Biochemist: The target is a thermonuclease family protein from Roseobacteraceae: MVDGDTLWLGRIKVRLNGIDAPERGQPRFAAATRALRDVTRGQVVTRRLNGEKSYDRYIGSCFVGSVDVAAFVIASGNALDCARYSGGRYRSLETQEARRYITQAPYC

The starting nanobody, numbered sequentially along its chain, is: EVQLQASGGGLVQAGGSLRLSCAASRSGYVPFTSGWYRQAPGKQRELVASIELEGGTNYPDSVKGRFAISRDNAENTVYLQMNSLKPEDTAVYYCNTQDFRGREFWGQGTQVTVSS

Predicted starting complex, target first:
Amino acid sequence: MVDGDTLWLGRIKVRLNGIDAPERGQPRFAAATRALRDVTRGQVVTRRLNGEKSYDRYIGSCFVGSVDVAAFVIASGNALDCARYSGGRYRSLETQEARRYITQAPYC
Amino acid sequence: EVQLQASGGGLVQAGGSLRLSCAASRSGYVPFTSGWYRQAPGKQRELVASIELEGGTNYPDSVKGRFAISRDNAENTVYLQMNSLKPEDTAVYYCNTQDFRGREFWGQGTQVTVSS
């Protein structure tokens, strides 16, 4: 596990599209990282990459069964929707706590 | 453990409306599916509405178009809006949630009585 919006799948890193998780050093960074670990721990994770790459990361979505792991992290109070890249897909899942304590990145 | 508190039941005349609420007590709990069930005396418990994490809903034909389930993650609460109520909707209504591991949690029932 890298952080709340990036994970290792075998030899590749996948950056979850459309989610804005706390960066290292920001409030709730560890909680967001744990949330992503919890939903993926012991599970088969499937990926749907969108063909984009950023440095050493592929961009896309990941699923445990039918559950979008980004949706899970946001619903757990540990990340915000990044509407520029999601089109607002996850906004209704945001919690009051996340909105209060997480500062959204400027590129969202 | 998650505790679910159901409320909003009561006595209402046929054609009326009620809104049920199901508040979860535990922060950080992420329900994969939430739902409302009802049970009338002498009948089996039946699903009346469900909502999935990303908003997909499901209703049996007996309530479709009259009942609407919704969720407010900011308030950690699931709602059931019941419109055009009929005497046959009289029952104890229960909410539940299910996590992604399949564990279920149930609220206490709330009585809904629809008089003619």

Structural biologist: Every structure here, and every gain, loss or lack of change, is a computational estimate rather than a measurement.

Biochemist: What happens when the binder's glutamine 98 goes to arginine, in CDR3?

Structural biologist: Computed binding goes up, and Arg98 enters the running best. Neither side chain makes a lasting contact with the target, so the contacts leave the gain unexplained.

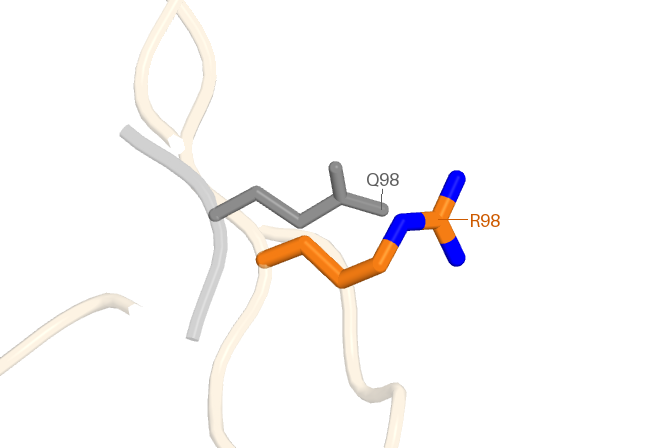
Glutamine 98 to arginine, with the old side chain gray and the new one orange; target residues, blue in these close-ups, are too distant to appear. Throughout, dashed lines are the polar contacts of just the one model drawn; some don't hold up in repeat predictions, and the text doesn't count them.

Biochemist: And valine 30 to histidine, in CDR1?

Structural biologist: That is predicted to be severely damaging. Val30 rests against the target's helical Phe72, Ala75 and Ser76, whereas the histidine variant cannot be placed reliably. A larger, polar ring probably fits that surface poorly.

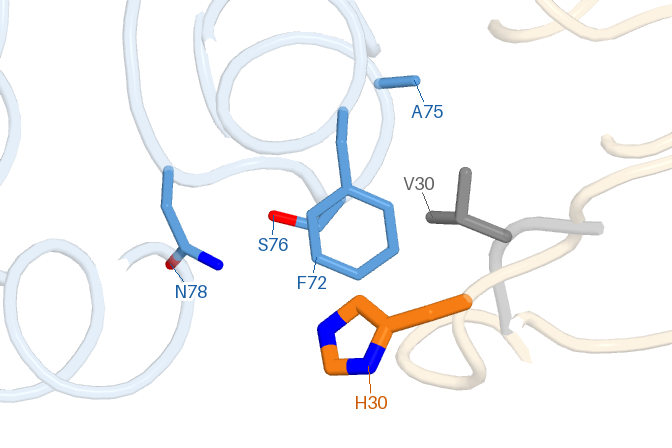
Valine 30 to histidine, beside the target's Phe72, Ala75 and Ser76.

Biochemist: How about valine 30 to leucine?

Structural biologist: It is expected to reduce affinity. Leucine keeps the target's Ala75 but loses Phe72 and Ser76, although the binder's framework Asn73 gains packing against target Leu93. Both side chains are hydrophobic, so valine's compact shape seems to matter.

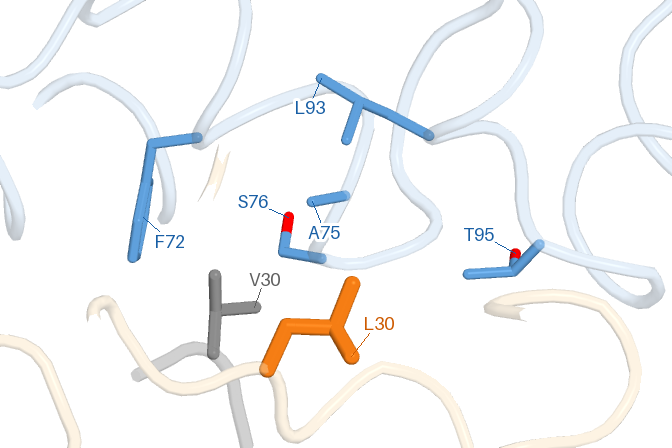
Valine 30 to leucine, near the target's Phe72, Ala75, Ser76 and Leu93.

Biochemist: In CDR2, what does glutamate 54 to alanine do?

Structural biologist: Computed binding drops sharply. Glu54 lies against the target's Ala71 and forms a salt bridge with its Arg89, while alanine yields no trustworthy complex. The bridge may be worth more than any repulsion from the target's nearby Asp68.

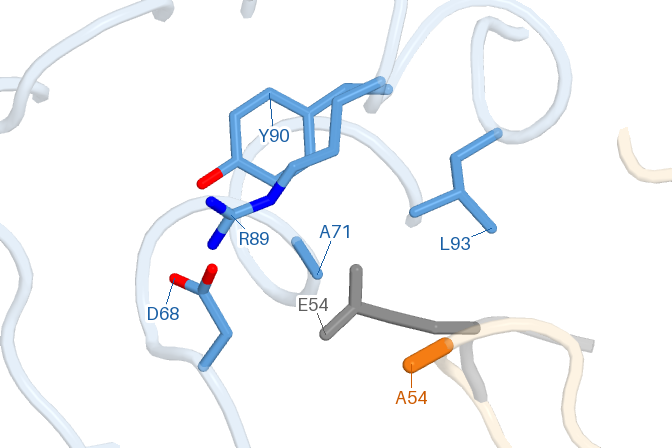
Glutamate 54 to alanine, with the target's Asp68, Ala71 and Arg89.

Biochemist: What about arginine 101 to asparagine, in CDR3?

Structural biologist: It is far inferior by the score. In the running best, Arg101 hydrogen-bonds to the backbone of the target's Asp38; with asparagine, the binding mode is uncertain. Asparagine can donate hydrogen bonds, but may lack the necessary reach or charge.

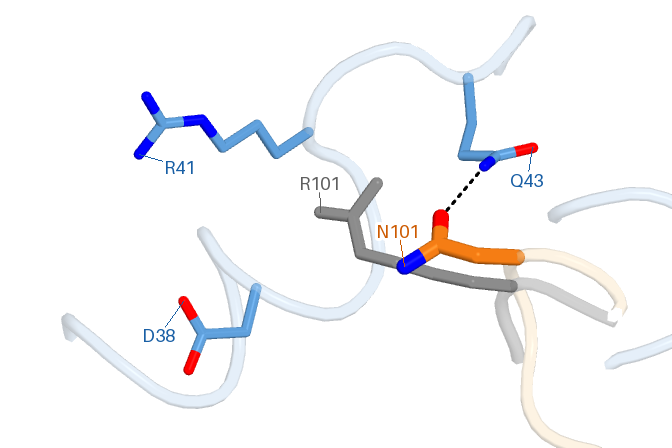
Arginine 101 to asparagine, near the target's Asp38, Arg41 and Gln43.

Biochemist: And arginine 101 to leucine?

Structural biologist: This is expected to reduce affinity greatly, again leaving no dependable pose. Leucine's side chain cannot hydrogen-bond to the target's Asp38. Both replacements are shorter and neutral, so length and charge cannot be separated as explanations.

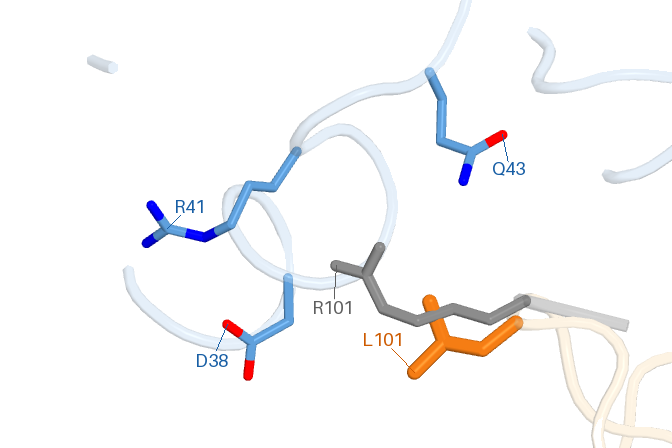
Arginine 101 to leucine, near the target's Asp38, Arg41 and Gln43.

Biochemist: How does leucine 53 to tryptophan fare, in CDR2?

Structural biologist: It is predicted to be very damaging. Leu53 nestles against Ala71 and Phe72 on the target's helix, and the tryptophan variant finds no convincing placement. Its broad double ring may be hard to accommodate.

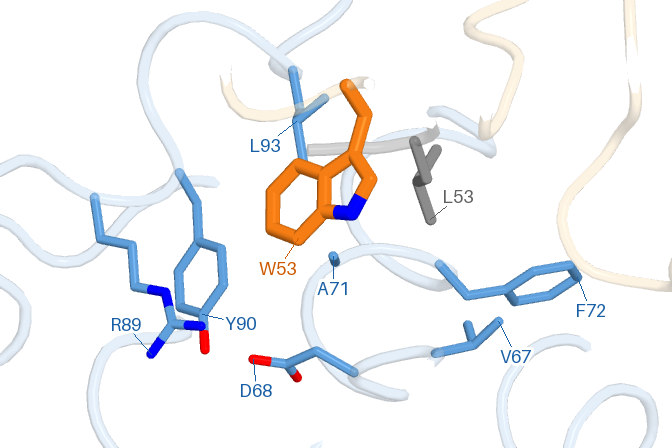
Leucine 53 to tryptophan, with the target's Val67, Ala71 and Phe72.

Biochemist: Then leucine 53 to methionine?

Structural biologist: Computed binding goes down steeply, and no reliable arrangement replaces leucine's packing on target Ala71 and Phe72. Methionine is similar in size but unbranched and flexible, which suggests that shape matters beyond bulk.

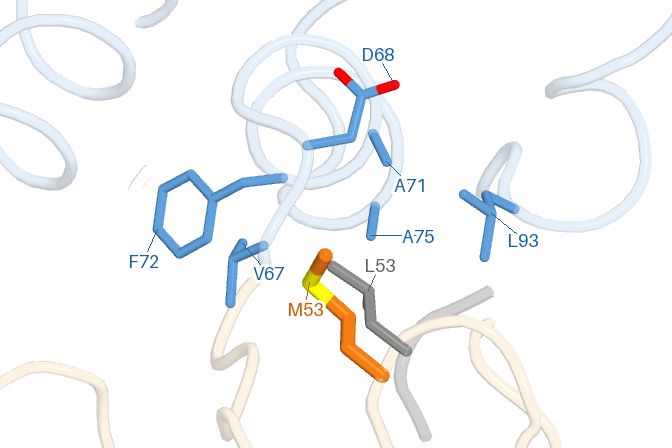
Leucine 53 to methionine, with the target's Ala71, Phe72 and Ala75.

Biochemist: What comes of glutamate 54 to proline?

Structural biologist: The variant is inferior by the score. Proline only grazes the target's Ala71 and Leu93, and the salt bridge to Arg89 disappears. The binder's Glu52 gains a hydrogen bond to target Ser66, and its Leu53 meets target Val67. Those additions may help explain why proline costs less than alanine.

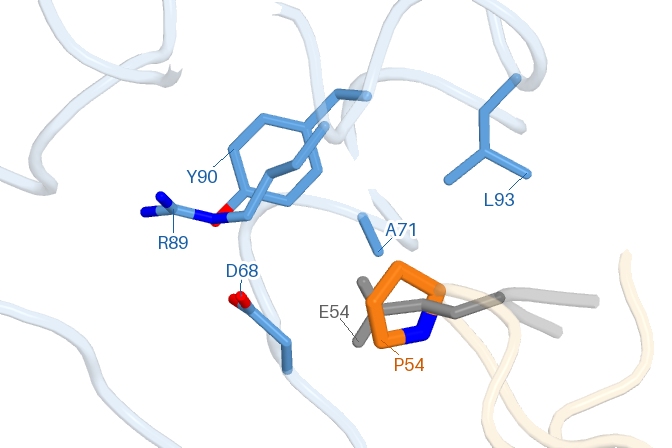
Glutamate 54 to proline, near the target's Ala71, Arg89 and Leu93.

Biochemist: Back in CDR3, what about phenylalanine 100 to histidine?

Structural biologist: That is predicted to be advantageous, so His100 joins Arg98 in the running best. Phenylalanine leans on the target's Asp38, Val39 and Phe72. Histidine keeps Val39 and hydrogen-bonds to the Asp38 backbone, while the binder's Phe32 picks up target Val64. A ring that both packs and hydrogen-bonds seems suited to this partly polar patch.

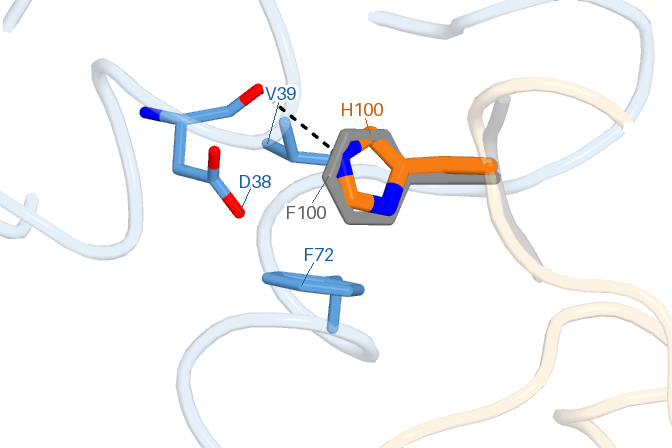
Phenylalanine 100 to histidine, beside the target's Asp38, Val39 and Phe72.

Biochemist: And phenylalanine 32 to tyrosine, in CDR1?

Structural biologist: Computed binding goes down. Phe32 touches the target's Val39, Val64, Val67 and Phe72; tyrosine retains only Val67 and adds a hydrogen bond to Ser66. The binder's Leu53 also loses target Phe72, and His100 loses its backbone bond to Asp38. The hydroxyl may be unwelcome in such hydrophobic surroundings.

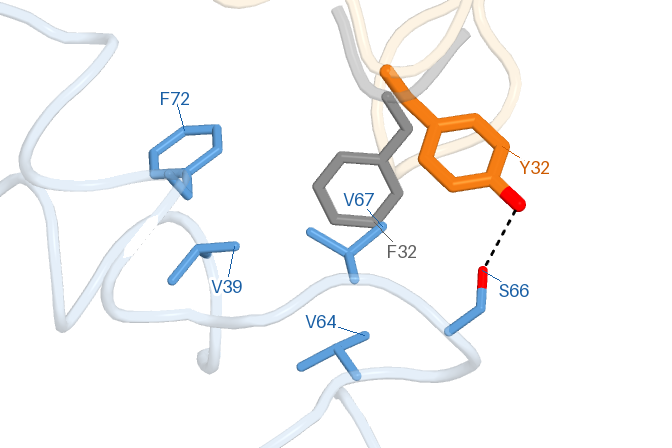
Phenylalanine 32 to tyrosine, among the target's Val39, Val64, Ser66, Val67 and Phe72.

Biochemist: What does the round with leucine 53 to valine show?

Structural biologist: The mutation is expected to reduce affinity substantially. Leucine now spans the target's Val67, Ala71 and Phe72, but valine reaches only Val67, probably because it is shorter. The binder's Glu54 newly touches target Asp68 and hydrogen-bonds to its backbone, without making up the loss.

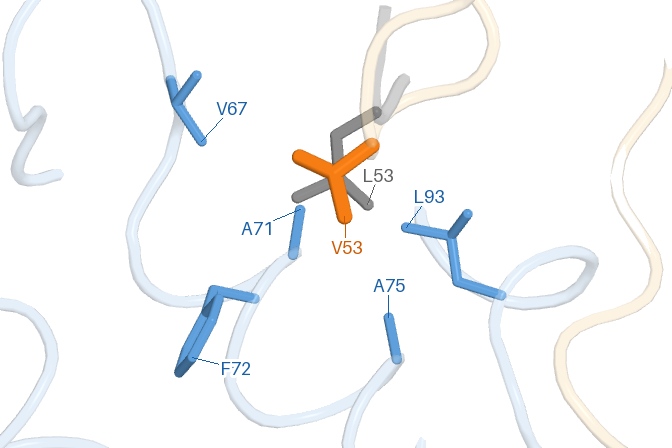
Leucine 53 to valine, with the target's Val67, Ala71 and Phe72.

Biochemist: How about glycine 28 to valine, in CDR1?

Structural biologist: It is predicted to be tolerated, with essentially no change, and the running best keeps glycine. Either residue just brushes the target's Ser76, suggesting a peripheral position.

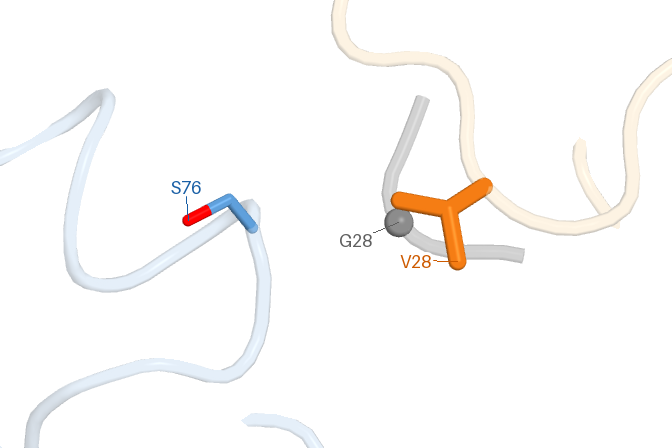
Glycine 28 to valine, near the target's Ser76.

Biochemist: And histidine 100 to lysine?

Structural biologist: Lysine is inferior by the score. It preserves histidine's contacts with the target's Val39 and Asp38 backbone, and adds packing on Gln43 and a hydrogen bond to the Arg41 backbone. The contacts alone do not explain the decline, though a flexible, positive chain near Arg41 could carry a cost.

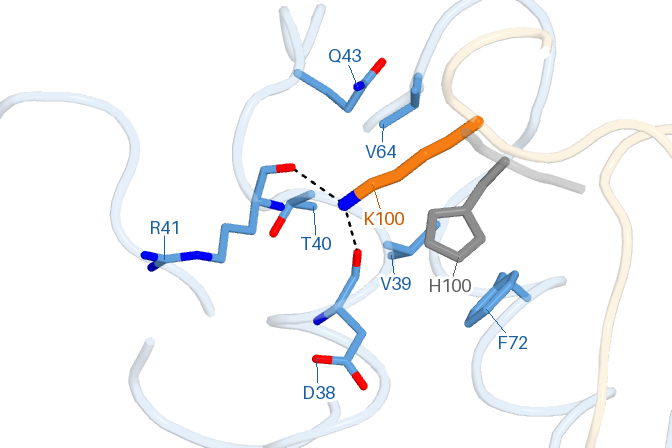
Histidine 100 to lysine, with the target's Asp38, Val39, Arg41 and Gln43.

Biochemist: What happens with phenylalanine 32 to isoleucine?

Structural biologist: This is expected to enhance affinity, and Ile32 is carried into the running best. Isoleucine holds the target's Val67 and Phe72 while releasing Val39 and Val64. As with tyrosine, the binder's Leu53 loses target Phe72 and His100 loses its backbone bond to Asp38, so those losses cannot account for the opposite outcomes. Perhaps a smaller, wholly nonpolar side chain sits more comfortably.

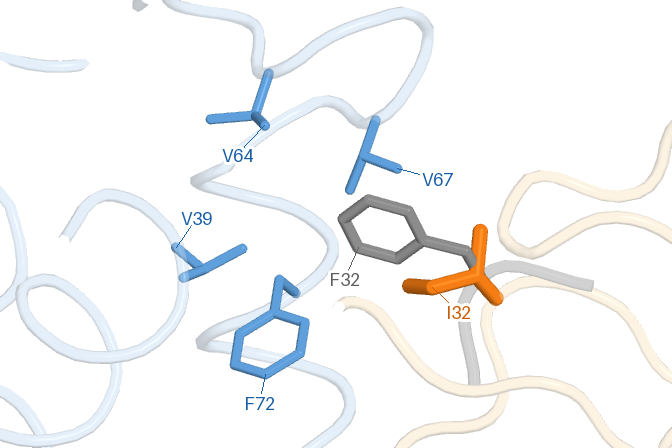
Phenylalanine 32 to isoleucine, among the target's Val39, Val64, Val67 and Phe72.

Biochemist: What about leucine 53 to asparagine?

Structural biologist: It is predicted to be highly damaging. Leu53 at this stage rests on the target's Ala71, and asparagine gives no credible complex. Although similar in shape, its polar amide is probably a poor partner for that methyl group.

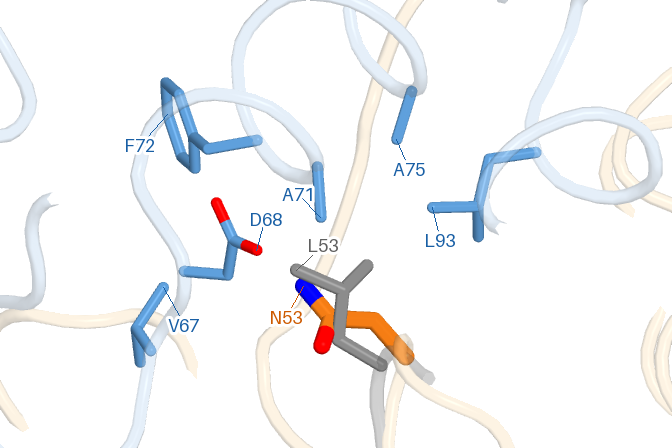
Leucine 53 to asparagine, laid onto the earlier design's pose near the target's Val67, Ala71 and Phe72.

Biochemist: And leucine 53 to phenylalanine?

Structural biologist: Computed binding falls. The ring extends leucine's Ala71 contact to the target's Val67, Phe72 and Ala75, and the binder's Ser27 and Glu54 gain hydrogen bonds to target Glu97 and Ser66, respectively. However, Glu54 leaves target Asp68 and Ala71 and loses its salt bridge to Arg89. The extra packing may come at that bridge's expense.

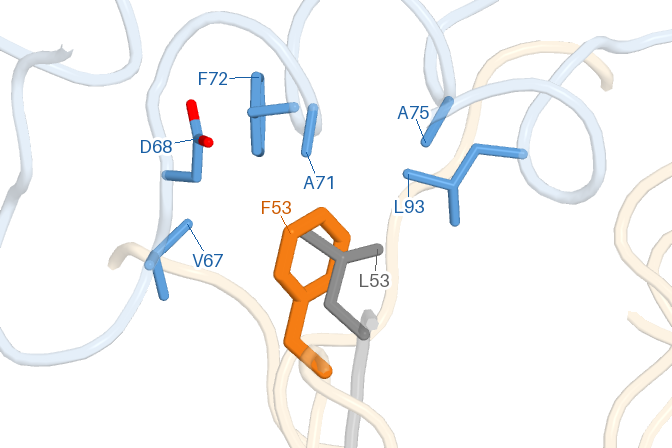
Leucine 53 to phenylalanine, with the target's Val67, Ala71, Phe72 and Ala75.

Biochemist: Which design is best overall?

Structural biologist: The one combining Ile32, Arg98 and His100. It is far superior to the start by the score, with moderate confidence in its predicted interface: EVQLQASGGGLVQAGGSLRLSCAASRSGYVPITSGWYRQAPGKQRELVASIELEGGTNYPDSVKGRFAISRDNAENTVYLQMNSLKPEDTAVYYCNTRDHRGREFWGQGTQVTVSS

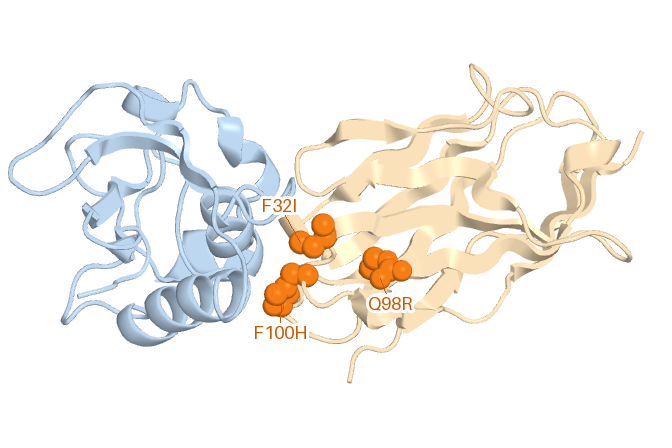
The final complex, with the target pale blue, the binder pale orange and side chains differing from the start as orange spheres.

Biochemist: So what does this target want from a binder?

Structural biologist: The predictions favor well-fitted aliphatic side chains around the target's Phe72 helix and neighboring loop. Binder Val30 covers Phe72, Ala75 and Ser76, Ile32 meets Val67 and Phe72, and Leu53 rests on Ala71.

Around that patch, they favor an acid at binder position 54 for target Arg89, and His100 and Arg101 at target Asp38. In the best model both hydrogen-bond to Asp38, Arg101 adds a salt bridge, and His100 also packs against target Val39 and Phe72. The binder's framework Asn73 and Ala74 meet target Leu93 and Gln96, though neither is varied here. Arg98 is favored without direct contact.

The predictions argue against larger residues at binder position 30, tyrosine at 32, lysine at 100, and removing the charged side chains at 54 or 101. At 53, every alternative tried lowers computed binding, even one that touches more of the target.